Target, the bacterial molybdopterin synthase sulfur carrier subunit: MLEVLAMLITVQIPSSLRAECGGSAQLEVSAENVQQALDELQRTQPQLYRNVCDETGSLRKHMNLFVNESLLNRRDGPQTELRSGDTLFIMTAVSGG

Starting nanobody, numbered sequentially along the chain: QVQLQESGGGLVQAGGSLRLSCAASGRTISDYSMGWFRQAPGKEREFVATVSISGSSTVYADFVKGRFTLSRDNAKNMVYLQMNSLKPEDTAVYYCGASEFEKPIAIEGLYEYWGQGTQVTVSS

Backbone model:
């Protein structure tokens, strides 16, 4: 196998959650799909992760994920493939607006 | 929880100008990127302009073509859209939106808070 780094993904953090990851507006993770990105956050940013996913590993009902410009489907979203340079947005679901 | 209220809409002749205002309350806009979108009858809401949290980036939709100017005044908790050289095609309800992301730009879903809208009608 070539010594190729895994896909470097930028994770954008909304201002309301930045305290949970040391004040960072964005993080870099190595992942080939959304589920791997979430797994990496669980390992490296556990406080942020708990706000995003519940104890079963499912995305909390008040959270949404975007990859680049697309809202991810909760059912199939975790399998979404990621490429180097992609951006994952973590945001609160807007149920009232 | 920021609340947004647009004002300044109305009826104007083609070629005229209007200045839209967006007043924010509940929270300071200094933590938000601020944008304007519009929706004409029977159409989807479309991006008009946005300014980043830091104020370092202002982006306009291509159809603006220099006719509109977006500005933010964090001290007054206000956002303004100066609209010049108005055309009948600019007729729409204009919405102010706020996003916790630095560069949401034209991605409507990244704006978490919205005003009720203000009607702009441009007659020929």
């Amino acid at each position: 196998m070539l010594e190729v780094l895994a896909m470097l993904i930028t994770v954008q953090i909304p201002s309301s959650l930045r305290a949970e990851c040391g004040g960072s507006a964005q993080l870099e993770v190595s992942a080939e799909n959304v589920q791997q990105a979430l797994d990496e956050l669980q390992r490296t940013q556990p406080q942020l992760y708990r706000n995003v996913c519940d104890e079963t590993g499912s995305l909390r009902k008040h959270m949404n994920l975007f990859v680049n410009e697309s809202l991810l489907n909760r059912r199939d979203g975790p399998q979404t493939e990621l490429r180097s340079g992609d951006t994952l947005f973590i945001m609160t679901a807007v149920s009232g607006g | 929880q920021v609340q947004l209220q647009e004002s300044g809409g109305g009826l104007v002749q083609a070629g005229g100008s209007l200045r839209l205002s967006c007043a924010a309350s509940g929270r300071t806009i200094s933590d938000y990127s601020m944008g304007w979108f519009r929706q004409a009858p029977g159409k989807e809401r479309e991006f008009v302009a946005t300014v980043s949290i830091s104020g370092s980036s202002t982006v306009y939709a291509d159809f603006v073509k220099g006719r509109f100017t977006l500005s933010r005044d964090n001290a007054k908790n206000m956002v303004y859209l100066q609209m010049n050289s108005l055309k009948p095609e600019d007729t729409a309800v204009y919405y102010c939106g706020a996003s916790e992301f630095e560069k949401p730009i034209a991605i409507e879903g990244l704006y978490e808070y919205w005003g009720q809208g203000t009607q702009v009608t441009v007659s020929s």

All structures and binding effects here are computed predictions, and none has been measured.

## Candidate 1

The starting nanobody, our first template, receives D31→L in CDR1 and I107→F in CDR3. D31 only grazes target S15, while I107 rests against target E69. Bottom line on the pair: improved predicted binding, and this becomes the template.

F107 keeps the contact with target E69 and also reaches target F66, plausibly because a broad ring suits an aromatic neighbour. The L31 backbone hydrogen-bonds to target S15. Elsewhere, binder K103 meets target Q12, and binder E100 loses a hydrogen bond to target S15. This comparison cannot separate the two substitutions.

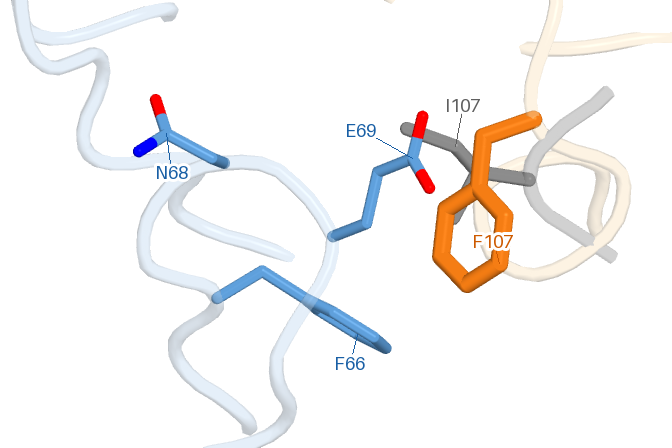
I107→F beside target F66, N68 and E69, with the old side chain gray, the new one orange and target residues blue. Dashes in these pictures mark polar contacts in a single prediction; the text goes by what most predictions agree on, which may be fewer bonds.

## Candidate 2

L110→A and Y113→L shrink two CDR3 side chains. L110 lies against target F66 and F89, and Y113 against target V94. Relative to the template, the pair is predicted to be highly detrimental to binding and is dropped.

No reliable bound arrangement emerges. Alanine probably leaves the two target rings poorly covered, though losing the tyrosine may also matter.

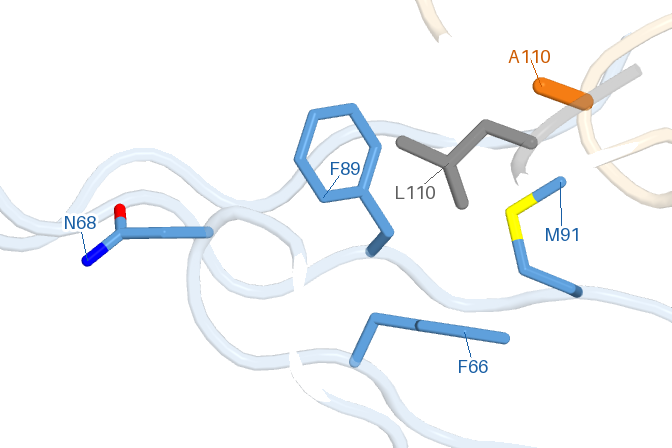
L110→A with target F66, N68, F89 and M91.

## Candidate 3

L31→D restores the original CDR1 residue, replacing a leucine whose backbone hydrogen-bonds to target S15. Judged against the template, this variant's modelled hold on the target is firmer, and it is carried forward.

D31 keeps that backbone bond, while binder E102 and E112 lose contact with target A25 and V94, respectively. These contacts do not explain the gain. The template now differs from the start only by I107→F, which isolates that substitution as favorable.

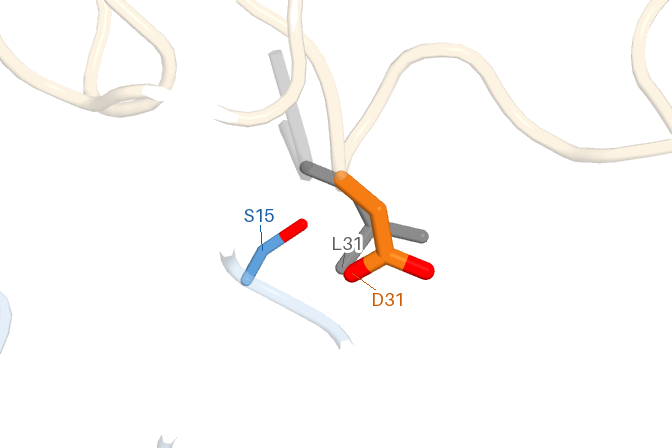
L31→D next to target S15.

## Candidate 4

I53→V in CDR2 joins E100→Q and F101→I in CDR3. I53 skims target R18. E100 contacts target P14 and hydrogen-bonds to target S15, S16 and R18, partly through its backbone. F101 nestles among target Q12, I13, P14, F89, I90 and M91. Comment on the trio: seems to hurt predicted binding badly. The template stays.

The complex is too uncertain to read contacts from. A smaller, branched isoleucine may fail to fill the space of the F101 ring, but its effect is not isolated.

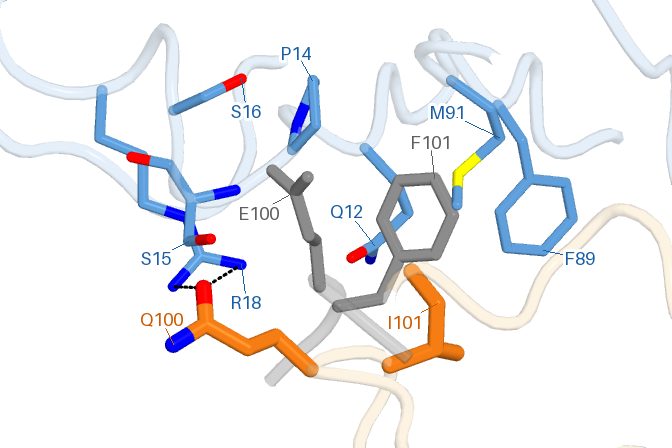
E100→Q and F101→I with target Q12, P14, S15, S16, R18, F89 and M91.

## Candidate 5

F101→L replaces the ring lying between target Q12–P14 and F89–M91. G109→S adds a side chain where CDR3 brushes target F66 and M91. Expected affinity after these substitutions: sharply reduced, so neither is kept.

The nanobody cannot be placed with confidence. Leucine preserves hydrophobicity, so position 101 may need the size and flatness of a ring. A serine hydroxyl beside nonpolar target residues could also be costly.

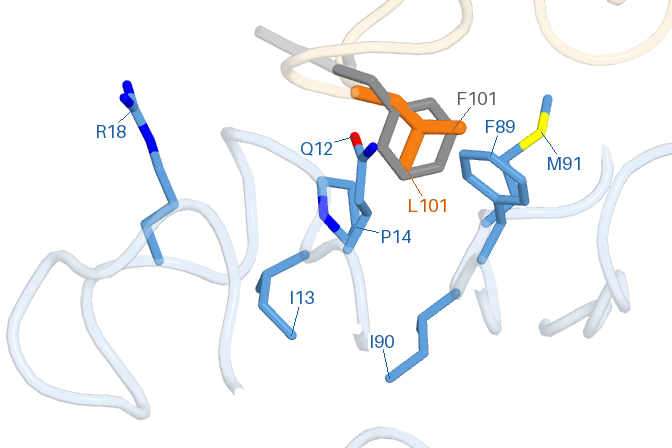
F101→L among target Q12, I13, P14, R18, F89, I90 and M91.

## Candidate 6

Y32→L alters a CDR1 residue with no persistent target contact, and K103→I a CDR3 residue leaning on target Q12. The variant behaves computationally as an improved binder and becomes the template.

L32 still has no stable partner, whereas I103 touches both target Q12 and F89. Binder R27 gains a hydrogen bond to target S15, binder D31 settles against that serine, and binder E112 regains target V94. Extra nonpolar cover on target F89 is a plausible cause, although Y32→L may help by shifting CDR1.

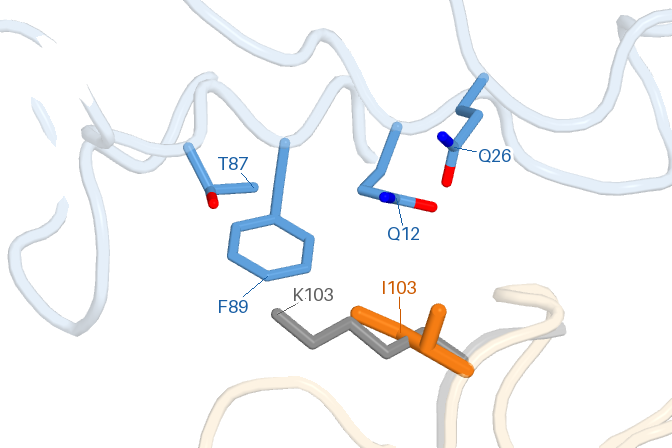
K103→I with target Q12, Q26, T87 and F89.

## Candidate 7

E100→D, I103→T and F107→I all fall in CDR3. E100 engages target P14, S15 and S16, I103 meets target Q12 and F89, and F107 covers target F66 and E69. Bottom line on the three: much poorer predicted binding, and the template stands.

D100 bonds to target S15 and R18 but no longer to target S16. T103 scarcely reaches target F89, and I107 loses target F66. Binder R27 and D31 also release target S15. Thinner packing on both target rings probably contributes.

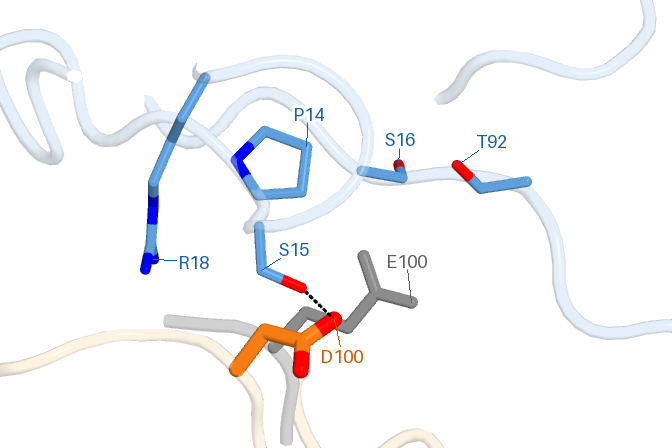
E100→D with target P14, S15, S16, R18 and T92.

## Candidate 8

E100→Y replaces the glutamate along target P14–S16. Y111→F removes a hydroxyl from a CDR3 residue in marginal contact with target M91. Relative to the template, the pair is expected to be very damaging to binding and is set aside.

No dependable complex is obtained. Tyrosine may be too bulky beside the target loop, or the Y111 hydroxyl may support the shape of CDR3.

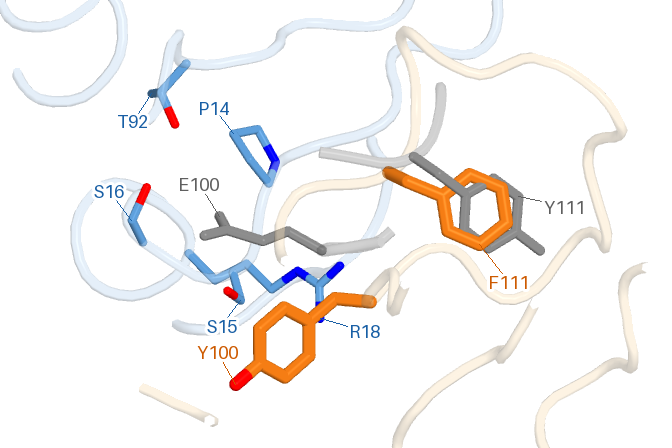
E100→Y and Y111→F with target P14, S15, S16, R18 and T92.

## Candidate 9

F107→R and Y111→L replace two CDR3 aromatics. F107 sits on target F66 and E69, and Y111 grazes target M91. Judged against the template, the variant's predicted hold is far looser, so it is discarded.

Its position on the target is unresolved. Arginine could in principle pair with target E69, but nothing suggests that this makes up for the two lost rings.

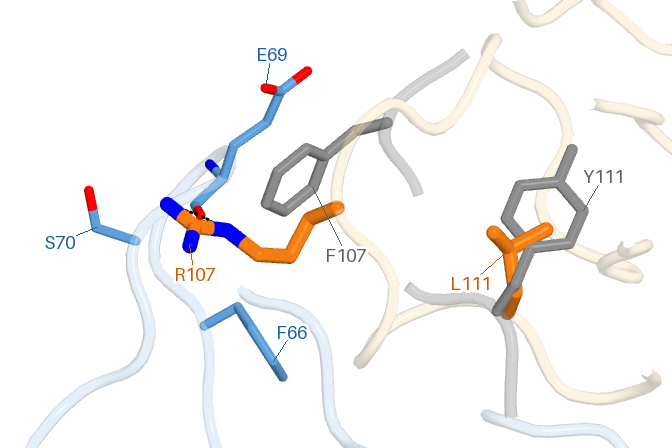
F107→R and Y111→L with target F66, E69 and S70.

## Candidate 10

E100→A, alone, trims the CDR3 residue that lies against target P14 and S15 and hydrogen-bonds to target S15 and S16. Comment on E100→A: seems to hurt computed binding. The template is unchanged.

A100 still touches target P14, and its backbone bonds to target S15 and R18, but the bonds to target S16 disappear. Binder E102 gains a salt bridge with target R18, and binder I105 reaches target F89. Meanwhile, binder D31 loses its bond to target S15, and binder F101 loses target M91. The new contacts apparently fail to repay the losses.

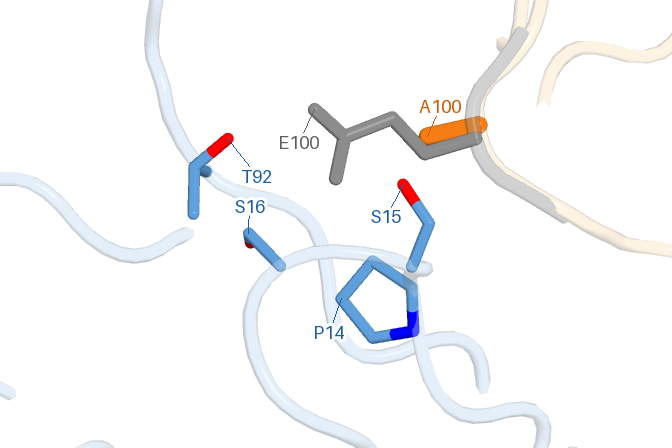
E100→A with target P14, S15, S16 and T92.

## Candidate 11

R27→G, I53→K and F107→S change one residue in each CDR. R27 hydrogen-bonds to target S15, I53 brushes the same serine, and F107 covers target F66 and E69. Predicted affinity after the three: greatly reduced, and none is retained.

G27 and K53 make no lasting target contact, and binder D31 and E100 lose their backbone bonds to target S15. S107 hydrogen-bonds to target E69 but gives up target F66. Polar bonds may be a poor exchange for ring packing here, although the other substitutions could share the blame.

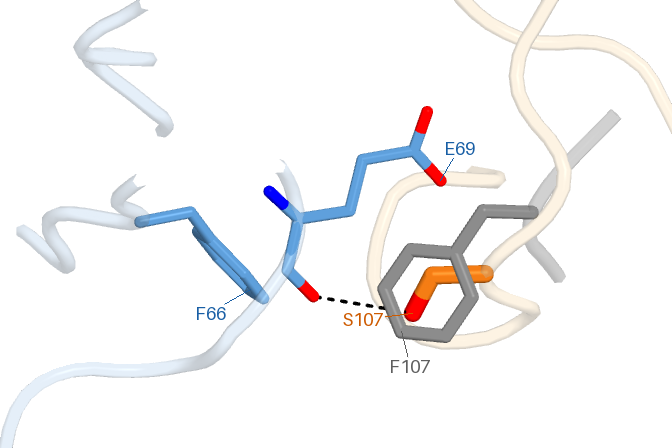
F107→S beside target F66 and E69.

## Candidate 12

CDR3 takes E100→V, G109→M and E112→Y. E100 runs along target P14–S16, G109 lightly meets target F66 and M91, and E112 rests on target M91 and V94. The variant is modelled as a severely compromised binder and is not kept.

There is no trustworthy geometry to inspect. Valine cannot make glutamate's side-chain hydrogen bonds, and methionine may overfill the space at position 109.

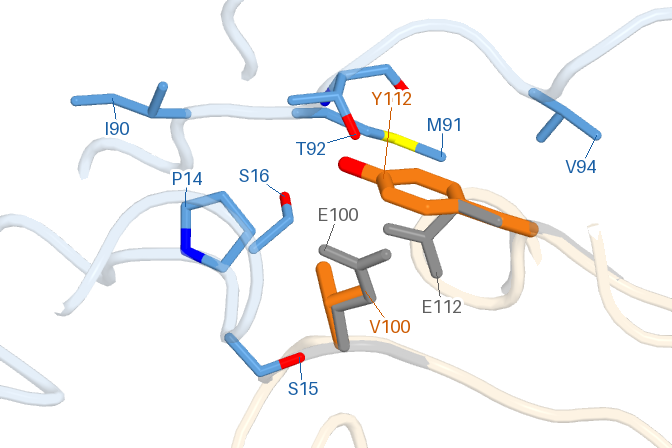
E100→V and E112→Y laid onto the template's pose, with target P14–S16, I90–T92 and V94.

## Candidate 13

I53→A, E100→A and G109→A place alanines in CDR2 and CDR3. I53 skims target S15, E100 engages target P14–S16, and G109 grazes target F66 and M91. Bottom line on the alanines: improved predicted binding, and all three enter the template.

A53 has no regular target contact. A100 touches target P14 and bonds through its backbone to target S15 and R18, while A109 presses on target F66. Binder D31 leaves target S15 for a salt bridge and backbone bond with target R18, which binder E102 also contacts. Binder E112 loses target M91.

Since E100→A alone is unfavorable, the gain appears to need one or both of its companions. The A109 methyl may fill a small gap, and A53 may give CDR1 room to shift.

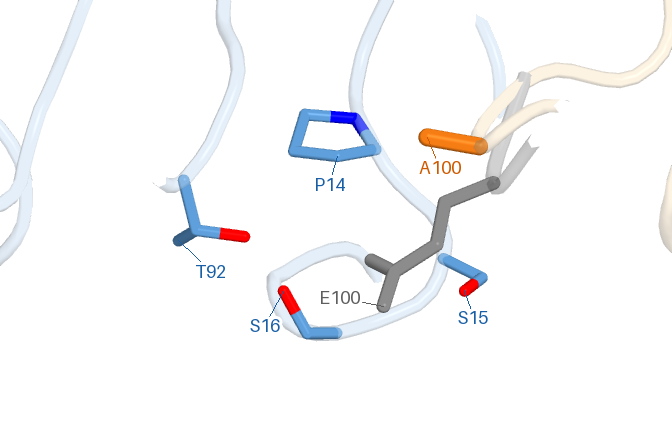
E100→A alongside target P14, S15, S16 and T92.

## Candidate 14

F101→Y, F107→D and L110→I alter three nonpolar CDR3 residues. F101 sits between target Q12–P14 and F89–M91, F107 on target F66 and E69, and L110 on target F66, F89 and M91. Relative to the template, the set is predicted to be strongly detrimental to binding and is dropped.

No convincing placement results. Aspartate may repel target E69, the tyrosine hydroxyl may be hard to bury, and isoleucine's branching may spoil the fit. These effects cannot be separated.

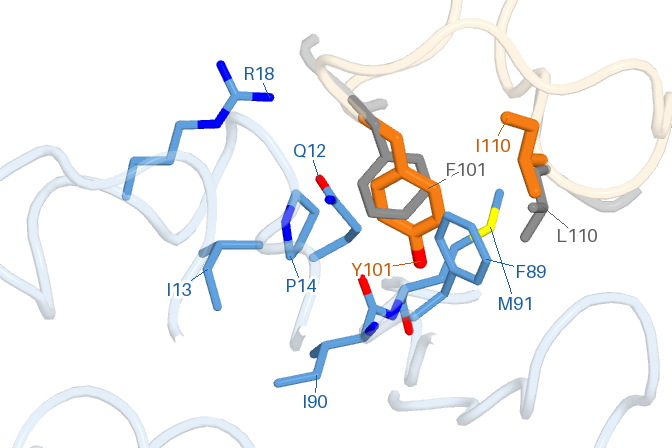
F101→Y and L110→I laid onto the template's pose, with target Q12–P14, R18 and F89–M91.

## Candidate 15

L32→I swaps isomers in CDR1, where leucine just reaches target S15. Judged against the template, the variant's computed hold is neither clearly firmer nor looser, so L32 stays.

I32 brushes target S15 and R18, and binder E102 loses its packing against target R18. This peripheral position seems to accept either shape.

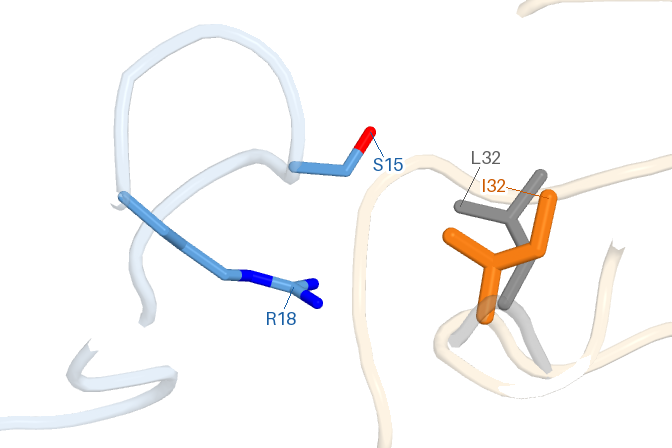
L32→I near target S15 and R18.

## Candidate 16

CDR3 receives F107→H and E112→Y. F107 covers target F66 and E69, and E112 hydrogen-bonds to target T92. Comment on the pair: seems to hurt modelled binding greatly. The template stands.

Y112 lies against target M91, T92 and V94 and hydrogen-bonds to that threonine. However, H107 keeps only target E69, and binder F101 loses target I90. The more polar histidine probably suits target F66 poorly, though the bulky tyrosine could also disturb the fit despite its added contacts.

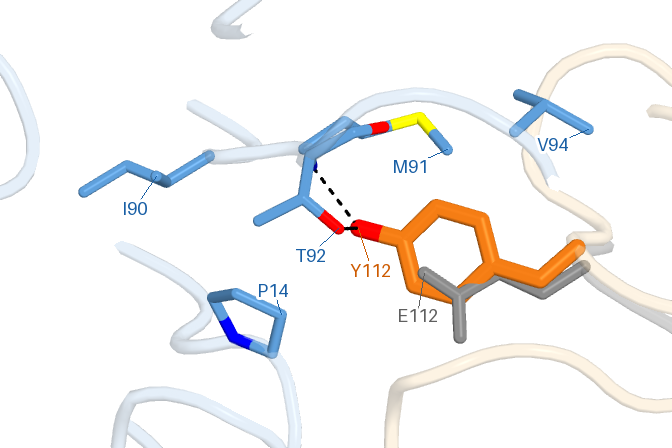
E112→Y with target P14, I90, M91, T92 and V94.

## Candidate 17

Y111→D puts a short, charged side chain where a CDR3 tyrosine only grazes target M91. Expected affinity after Y111→D: greatly reduced, so Y111 stays.

The bound structure becomes uncertain. So faint a contact does not explain so large a loss. Tyrosine may instead brace CDR3, or a negative charge may be poorly tolerated here.

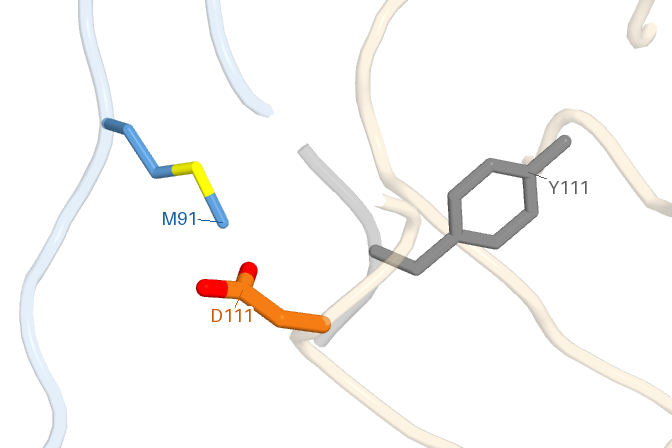
Y111→D laid onto the template's pose, near target M91.

## Final design

The best design overall is candidate 13: QVQLQESGGGLVQAGGSLRLSCAASGRTISDLSMGWFRQAPGKEREFVATVSASGSSTVYADFVKGRFTLSRDNAKNMVYLQMNSLKPEDTAVYYCGASAFEIPIAFEALYEYWGQGTQVTVSS

It carries Y32→L, I53→A, E100→A, K103→I, I107→F and G109→A. Its predicted binding is far better than that of the start, and its interface is modelled with confidence.

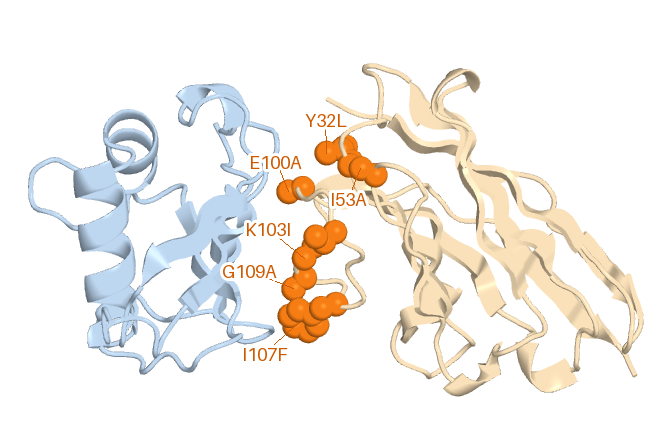
The final complex, with the target pale blue, the binder pale orange and side chains that differ from the start as orange spheres.

## What the target wants

The predictions favor a nonpolar CDR3 surface over target F66, F89 and M91. Binder F101 fits between target Q12–P14 and F89–M91, while binder I103, I105, A109 and L110 extend the cover with aliphatic side chains. Phenylalanine at binder position 107, reaching target F66, is the best isolated gain over the start.

At the polar edge, they favor acidic binder residues D31 and E102 around target R18, with binder E112 hydrogen-bonding to target T92. Binder position 100 holds the target loop through its backbone, but alanine there is favored over glutamate only in the company of A53 and A109.

They favor keeping binder Y111 despite its slight contact, and disfavor aspartate there. They also argue against replacing binder F101 or L110, putting smaller, polar or charged residues at 107, or adding bulk at 100 or beyond alanine at 109, although these cautions rest on combined substitutions.